How can a small protein grip a surface where greasy side chains lie among charged and polar ones? This largely helical site on the bacterial flagellar protein FlgN poses that problem: a binder has to cover the nonpolar parts while offering partners to any polar groups it shields from water.

The target sequence is: MNILVEVSLGELVDKISILRLKMIHIKDPSKVKAATKEENILYGSLKALNLENIEDHLEKLQKINAKLWKIEDDIRLKEKAKAFDDEFIKLARSVYVVNDERFKAKDSVNQAFGSNIVEVKSYEDYS

The starting minibinder, 65 residues long, is: MAEFYKNMTLTQAKKLAEEIAKKEGLKLKPENIEISNGRVLAPLYSEEDPDEVLLMIIVDLVKEQ

The two are predicted to dock like this:
């Protein structure tokens, strides 16, 4: 069963970028198959909108989310090793900075293409 | 796992998928290559389990003008 929900355009682009990172990094074939199916459906919906320069926005969000993916992996390694040093603190602070970049990139998509739905930021800008 | 490429013709995308399959020891089934949303999706299968896709090659196609 599938449902249809209205989301901001920035949220759609962000979700596609995250699904692509899952496809790139996850080794479990069944999980990758599921992510590929969802990504192809959502990308098809995005392509149907025929938005000029949308691929540039997708690439930017994918780069930002790739940074966040790497930071979170490094934090998990620090947690596993119980290495709560200056590098751990720097990584933890980077999560907030990169999430602010992600929010701005999603908002940029919404503004560029006139999304009827926009996301509301729930916290202060930490950058 | 998946690998994303862009700016290729259909012929180039198929050749890339064949080259990667050979290099990685995987099997490309040409009948399972899908063209969707202006992209090639080329599944590369395990030699040990012929129904298991170990690598998906995804290529954004250019328009040939």
């Amino acid at each position: 069963m599938n449902i249809l929900v209205e989301v901001s355009l920035g949220e759609l682009v962000d979700k596609i970028s995250i699904l692509r990172l899952k496809m790139i990094h996850i080794k479990d074939p069944s999980k990758v198959k599921a992510a590929t199916k969802e990504e192809n459906i959502l990308y098809g919906s995005l392509k149907a909108l025929n938005l000029e320069n949308i691929e540039d926005h997708l690439e930017k969000l994918q780069k930002i989310n790739a940074k966040l993916w790497k930071i979170e992996d490094d934090i998990r390694l620090k947690e596993k090793a119980k290495a709560f040093d200056d590098e751990f603190i720097k990584l933890a602070r980077s999560v907030y900075v990169v999430n602010d970049e992600r929010f701005k990139a999603k908002d940029s998509v919404n503004q560029a293409f006139g999304s009827n739905i926009v996301e509301v930021k729930s916290y202060e800008d930490y950058s | 796992m998946a690998e994303f490429y862009k700016n290729m013709t259909l012929t180039q995308a198929k050749k890339l998928a064949e080259e990667i399959a050979k290099k990685e020891g995987l099997k490309l089934k040409p009948e399972n290559i899908e063209i969707s949303n202006g992209r090639v999706l080329a599944p590369l299968y395990s030699e040990e389990d012929p129904d298991e896709v170990l690598l998906m090659i995804i290529v954004d196609l250019v328009k040939e003008q």

Every structure and binding effect described here is computed, and none is measured. Edits always refer to the binder, and each design is built from, and compared with, the best design so far.

## Design 1

The binder's A2 meets target M23, its F4 rests against target R20, M23 and I24, and its I33 makes no lasting contact. Its loop residue N37 hydrogen-bonds to target N40 and touches target Y43 and G44. Does A2V+F4Y+I33V+N37G favour binding or disfavour it?

It strongly disfavours predicted binding, and no reliable bound arrangement emerges. Glycine cannot supply asparagine's side-chain bonds, but any of the four edits could be responsible.

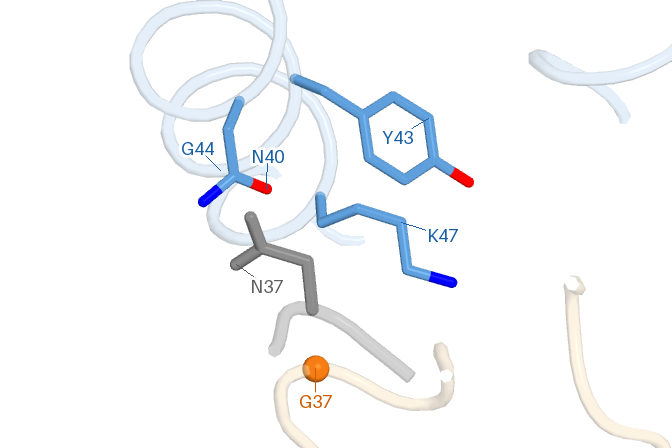
N37G is overlaid on the earlier pose, with the old side chain gray, the new residue orange and target N40, Y43, G44 and K47 blue. Each close-up shows one of several predicted models, with close polar atoms joined by dashes; the description keeps to bonds found in a majority of the models.

## Design 2

In a binder loop, E52 leans on target P29 while V53 only grazes it. Would E52D+V53A help or hurt the interaction?

It is predicted to help, and both edits carry forward. The shorter D52 and A53 meet the proline much as before, so the contacts leave the gain unexplained.

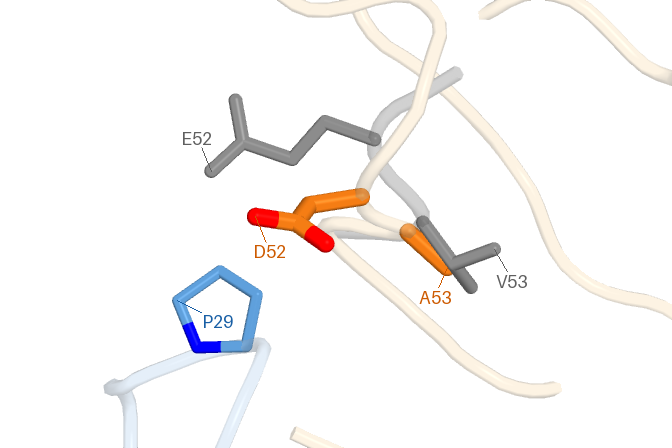
E52D+V53A is shown beside target P29.

## Design 3

The binder's F4 covers target R20, M23 and I24, its S36 and N37 hydrogen-bond to target N40, and its A53 brushes target P29. Does F4Q+S36M+N37E+A53V weaken or strengthen binding?

It greatly weakens modelled binding, leaving the binder's placement uncertain. Removing an aromatic ring while changing two hydrogen-bonding residues may disturb both nonpolar and polar contacts.

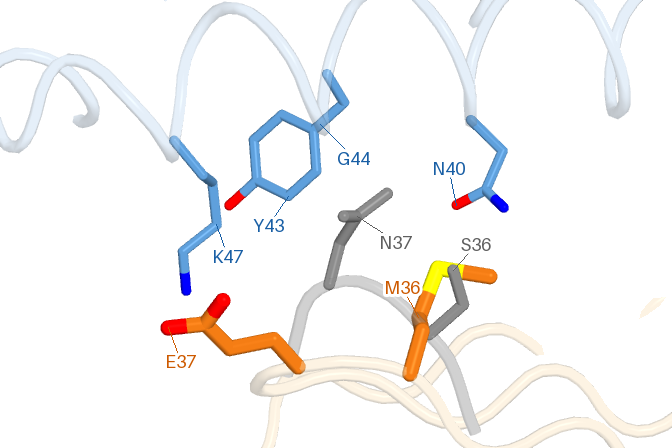
N37E and S36M are overlaid on the earlier pose near target N40, Y43, G44 and K47.

## Design 4

F4, on the binder's first strand, sits against target R20, M23 and I24, while E34, on its second, just reaches target N40. Does F4W+E34Q favour binding or disfavour it?

The prediction is that it disfavours binding. W4 and Q34 keep the same neighbours, while binder N37 loses target G44 and gains a backbone hydrogen bond to target K47. The larger ring may shift the binder, though its effect is not isolated.

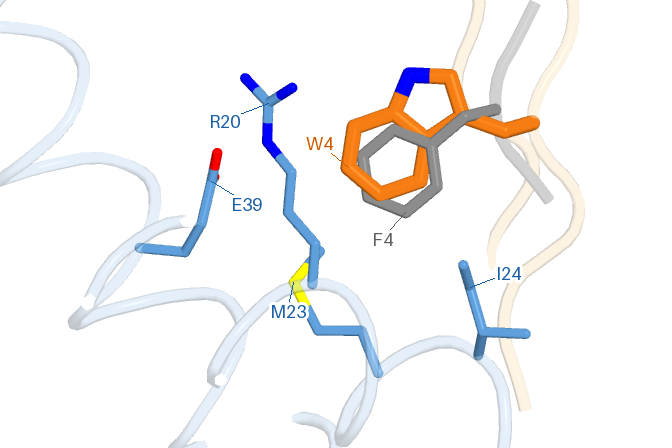
F4W is shown with target R20, M23, I24 and E39.

## Design 5

L41, on the binder's third strand, only skims target T36 and N40. Would L41F help or hurt the interaction?

It helps in the computed complex and is kept. F41 settles against both residues, and binder N37 gains a backbone hydrogen bond to target K47. The ring probably fills space that leucine leaves open beside the target helix.

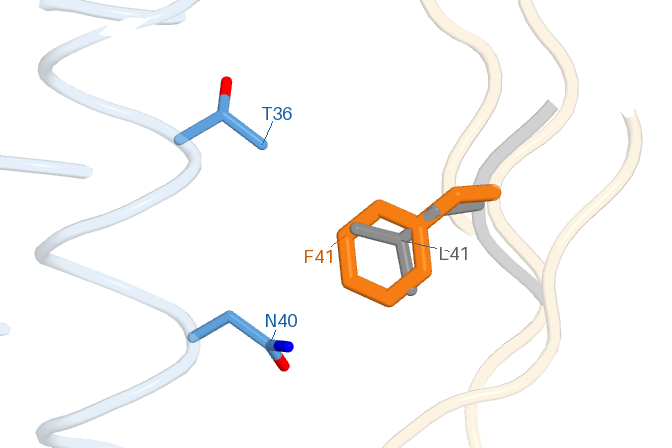
L41F is shown with target T36 and N40.

## Design 6

The binder's M1 now bonds backbone to backbone with target I26 and touches target K27, while its A2 pairs similarly with target M23. Its S36 bonds to target N40, and its D52 meets target P29. Does M1D+A2I+S36T+D52L weaken or strengthen binding?

It sharply weakens predicted binding, with no dependable pose. Branched side chains at positions 2 and 36 might crowd close contacts, but the causes cannot be separated.

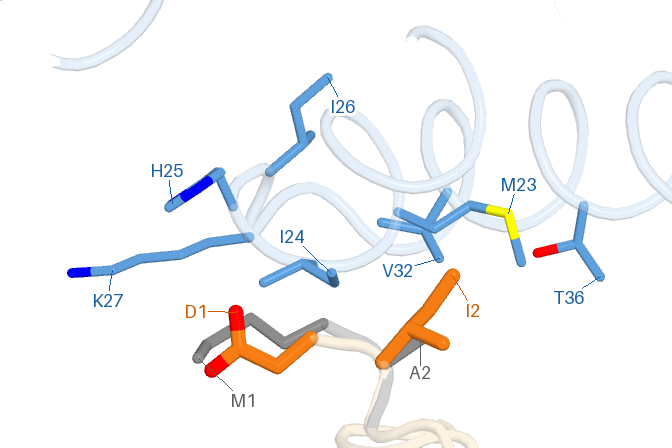
A2I and M1D are overlaid on the earlier pose near target M23, I26 and K27.

## Design 7

E19, in the binder's first helix, has no consistent contact with the target. Does E19K favour binding or disfavour it?

Neither, it seems from the prediction, and the edit is set aside. K19 also stays out of the interface, which probably explains why reversing the charge matters so little.

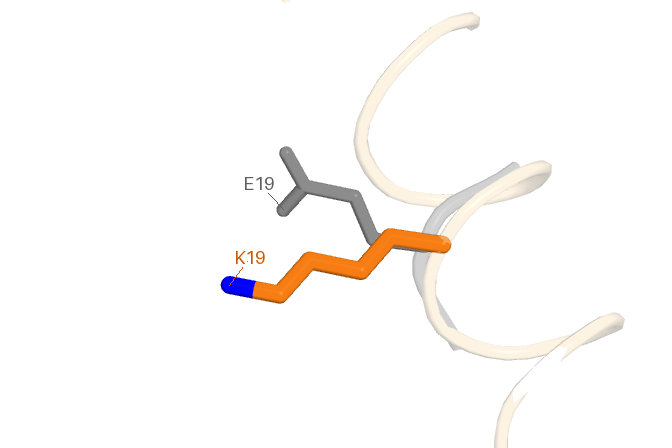
E19K is shown with no target residue near enough to draw.

## Design 8

Binder M1 lies against target K27 and shares a backbone hydrogen bond with target I26. Would M1G help or hurt the interaction?

Neither, really: modelled binding is about the same, and M1 stays. G1 gives up the packing but retains the hydrogen bond, suggesting that the methionine side chain contributes little.

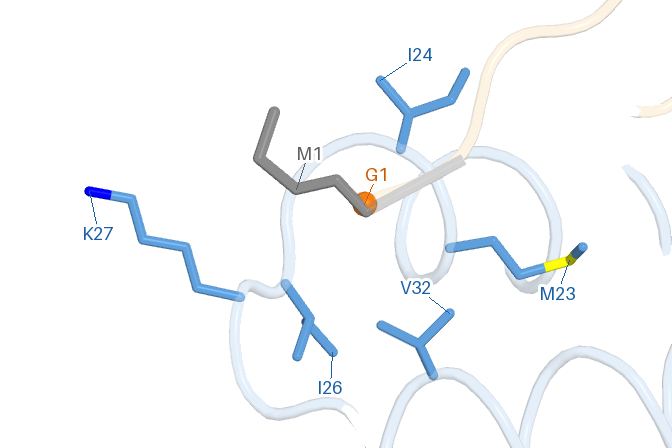
M1G is shown with target M23, I24, I26, K27 and V32.

## Design 9

Binder M1 contacts target I26 and K27, and binder F41 covers target T36 and N40. Does M1W+F41N weaken or strengthen binding?

It is expected to weaken binding severely, and the binder cannot be placed with confidence. A small polar residue may forfeit the packing at position 41, and tryptophan may fit poorly beside the target loop.

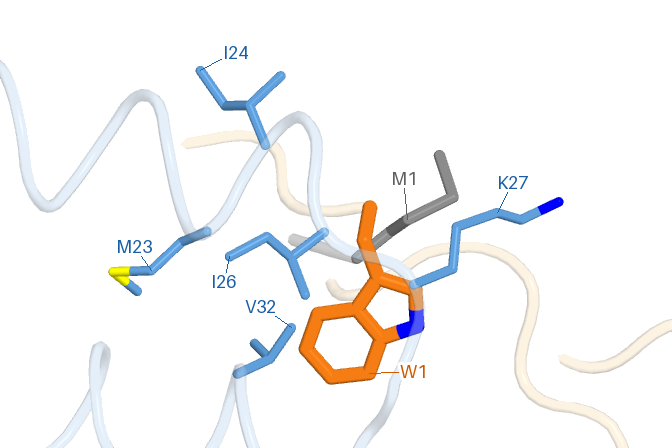
M1W is shown with target M23, I24, I26, K27 and V32.

## Design 10

Binder M1 holds target I26 through its backbone and rests on target K27. Does M1F favour binding or disfavour it?

It heavily disfavours computed binding. F1 instead bonds to the backbone of target I24 and touches target V32, while binder D52 loses target P29. Accommodating the ring here appears to pull the strand's tip out of register.

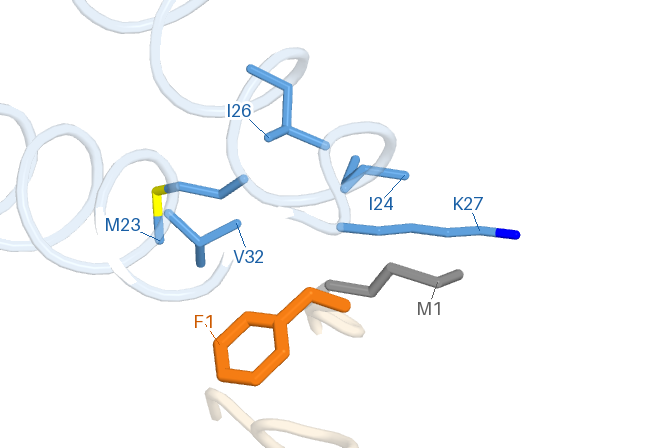
M1F is shown with target M23, I24, I26, K27 and V32.

## Design 11

Binder M1 meets target I26 and K27, while binder E19 and V40 have no regular target partners. D60, on the binder's fourth strand, sits near the similarly negative target E55. Would M1G+E19K+V40A+D60F help or hurt the interaction?

It helps, by prediction, and all four edits carry forward. G1 keeps the backbone bond, K19 and A40 stay uninvolved, and F60 lies against target Y43, although binder N37 loses its bond to target K47. Trading charge repulsion for aromatic packing is a plausible reason, since M1G and E19K each change little alone, but V40A or the combination could also contribute.

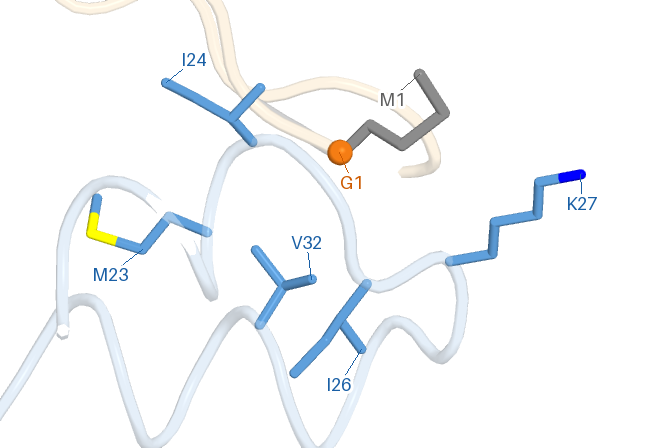
M1G is shown near target M23, I24, I26, K27 and V32.

## Design 12

Binder G1 contributes just its backbone hydrogen bond to target I26. Does G1F weaken or strengthen binding?

Neither; predicted binding is steady, and G1 stays. F1 preserves that bond and adds contact with target H25 and K27. The same residue is costly in design 10, so its effect seems to depend on the surrounding sequence and on whether the backbone pairing survives.

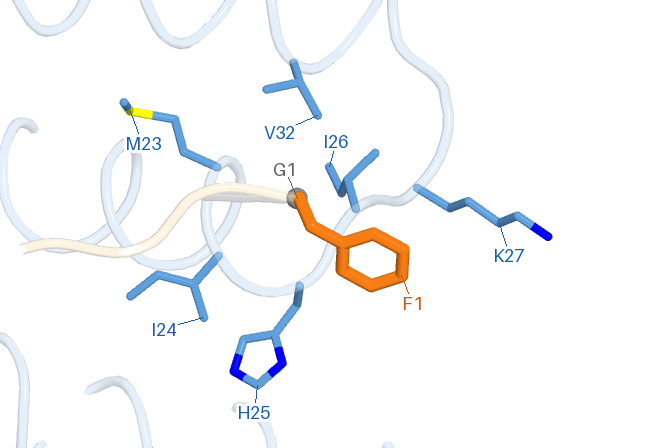
G1F is shown with target H25, I26 and K27 and their neighbours.

## Design 13

Binder R39 forms a salt bridge with target E39 and a hydrogen bond with target N40, despite the positive target R20 nearby. Both it and binder F60 touch target Y43. Does R39Q+F60L favour binding or disfavour it?

It strongly disfavours modelled binding, and no trustworthy pose remains. Glutamine cannot form the salt bridge and leucine lacks a flat ring; either loss could matter.

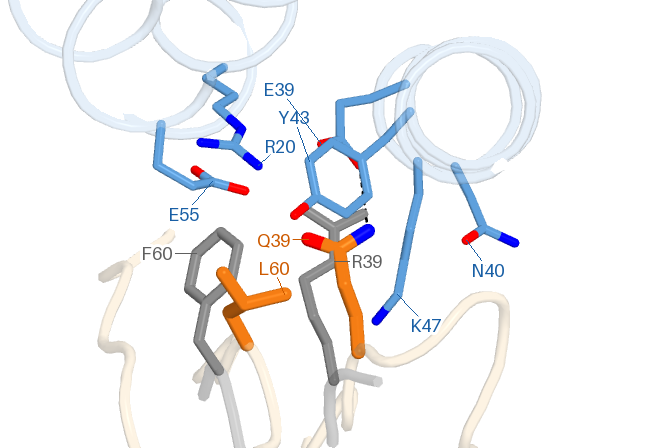
R39Q+F60L is shown with target R20, E39, N40, Y43, K47 and E55.

## Design 14

Binder A2 nestles against target M23 and bonds to its backbone, while binder F60 meets target Y43. Would A2V+F60D help or hurt the interaction?

It is predicted to hurt badly. V2 keeps alanine's contacts, but D60 again approaches target E55, binder G1 loses its bond to target I26, and binder D52 leaves target P29. Renewed repulsion, lost ring packing and valine's extra bulk may each play a part.

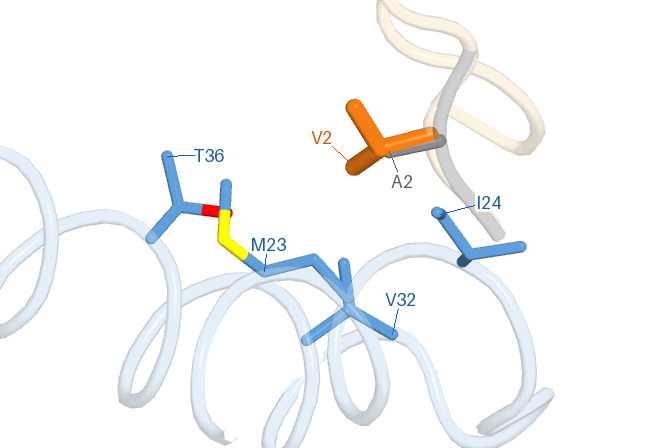
A2V is shown with target M23, I24, V32 and T36.

## Design 15

The binder's G1 and A2 pair with the backbone of target I26 and M23, its F4 covers target R20, M23 and I24, and its N37 engages target N40, Y43 and G44. Does G1M+A2V+F4Y+N37G weaken or strengthen binding?

It greatly weakens computed binding, with no convincing placement. Three edits recur from design 1, suggesting that at least one is poorly tolerated in both settings.

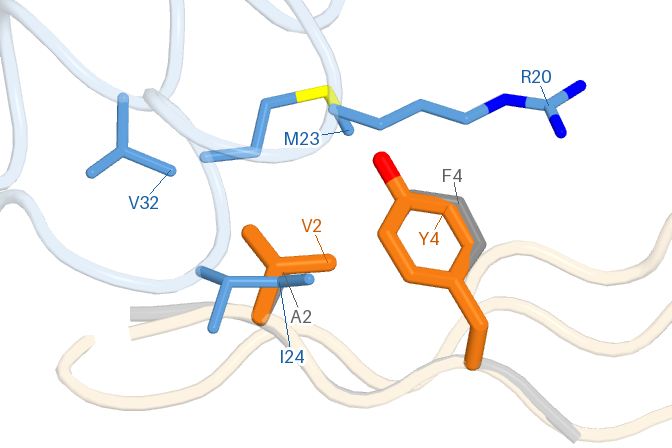
F4Y and A2V are overlaid on the earlier pose near target R20, M23, I24 and V32.

## Design 16

Binder S36 and N37 both hydrogen-bond to target N40, and N37 also touches target Y43 and G44. Does S36Q+N37T favour binding or disfavour it?

It disfavours predicted binding by a wide margin, and the pose becomes uncertain. Both replacements are polar, so side-chain length and shape probably matter as well as the ability to hydrogen-bond.

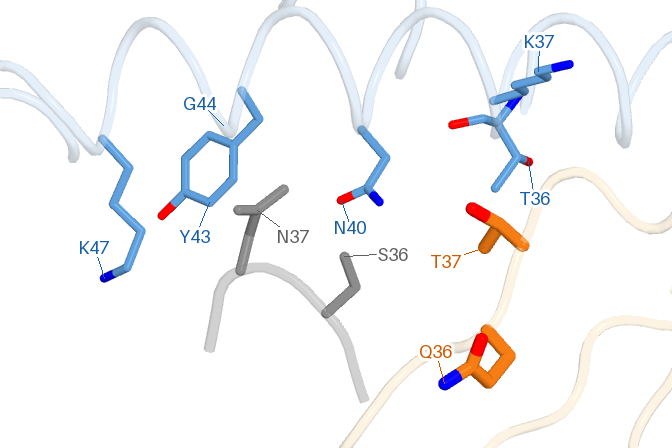
N37T and S36Q are overlaid on the earlier pose near target N40, Y43 and G44.

## Which design comes out best?

Design 11 does, with predicted binding far better than the start. It carries M1G+E19K+V40A+L41F+E52D+V53A+D60F.

Its sequence is: GAEFYKNMTLTQAKKLAEKIAKKEGLKLKPENIEISNGRAFAPLYSEEDPDDALLMIIVFLVKEQ

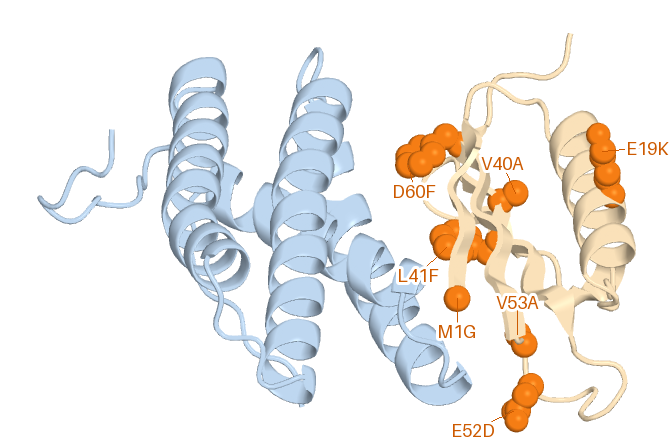
The final complex shows the target in pale blue and the binder in pale orange, with side chains that differ from the start as orange spheres.

## What does this target want from a binder?

The predictions favour a first strand that pairs with the backbone of target M23 and I26. Binder position 1 needs no side chain, a small A2 sits against target M23, and F4 covers the patch formed by target R20, M23 and I24.

Around target E39 and N40, they favour keeping the binder's short polar S36 and N37 and its positive R39. Aromatic rings flank this network, with binder F41 against target T36 and N40 and binder F60 against target Y43. Only F41 has its benefit isolated. The shorter binder pair D52 and A53 is preferred beside target P29.

The predictions caution against a negative charge near target E55 and against bulk at binder position 1 that displaces its backbone bond. Branching at position 2 and replacing F4, S36, N37 or R39 also look unfavourable, although that evidence comes entirely from combined edits.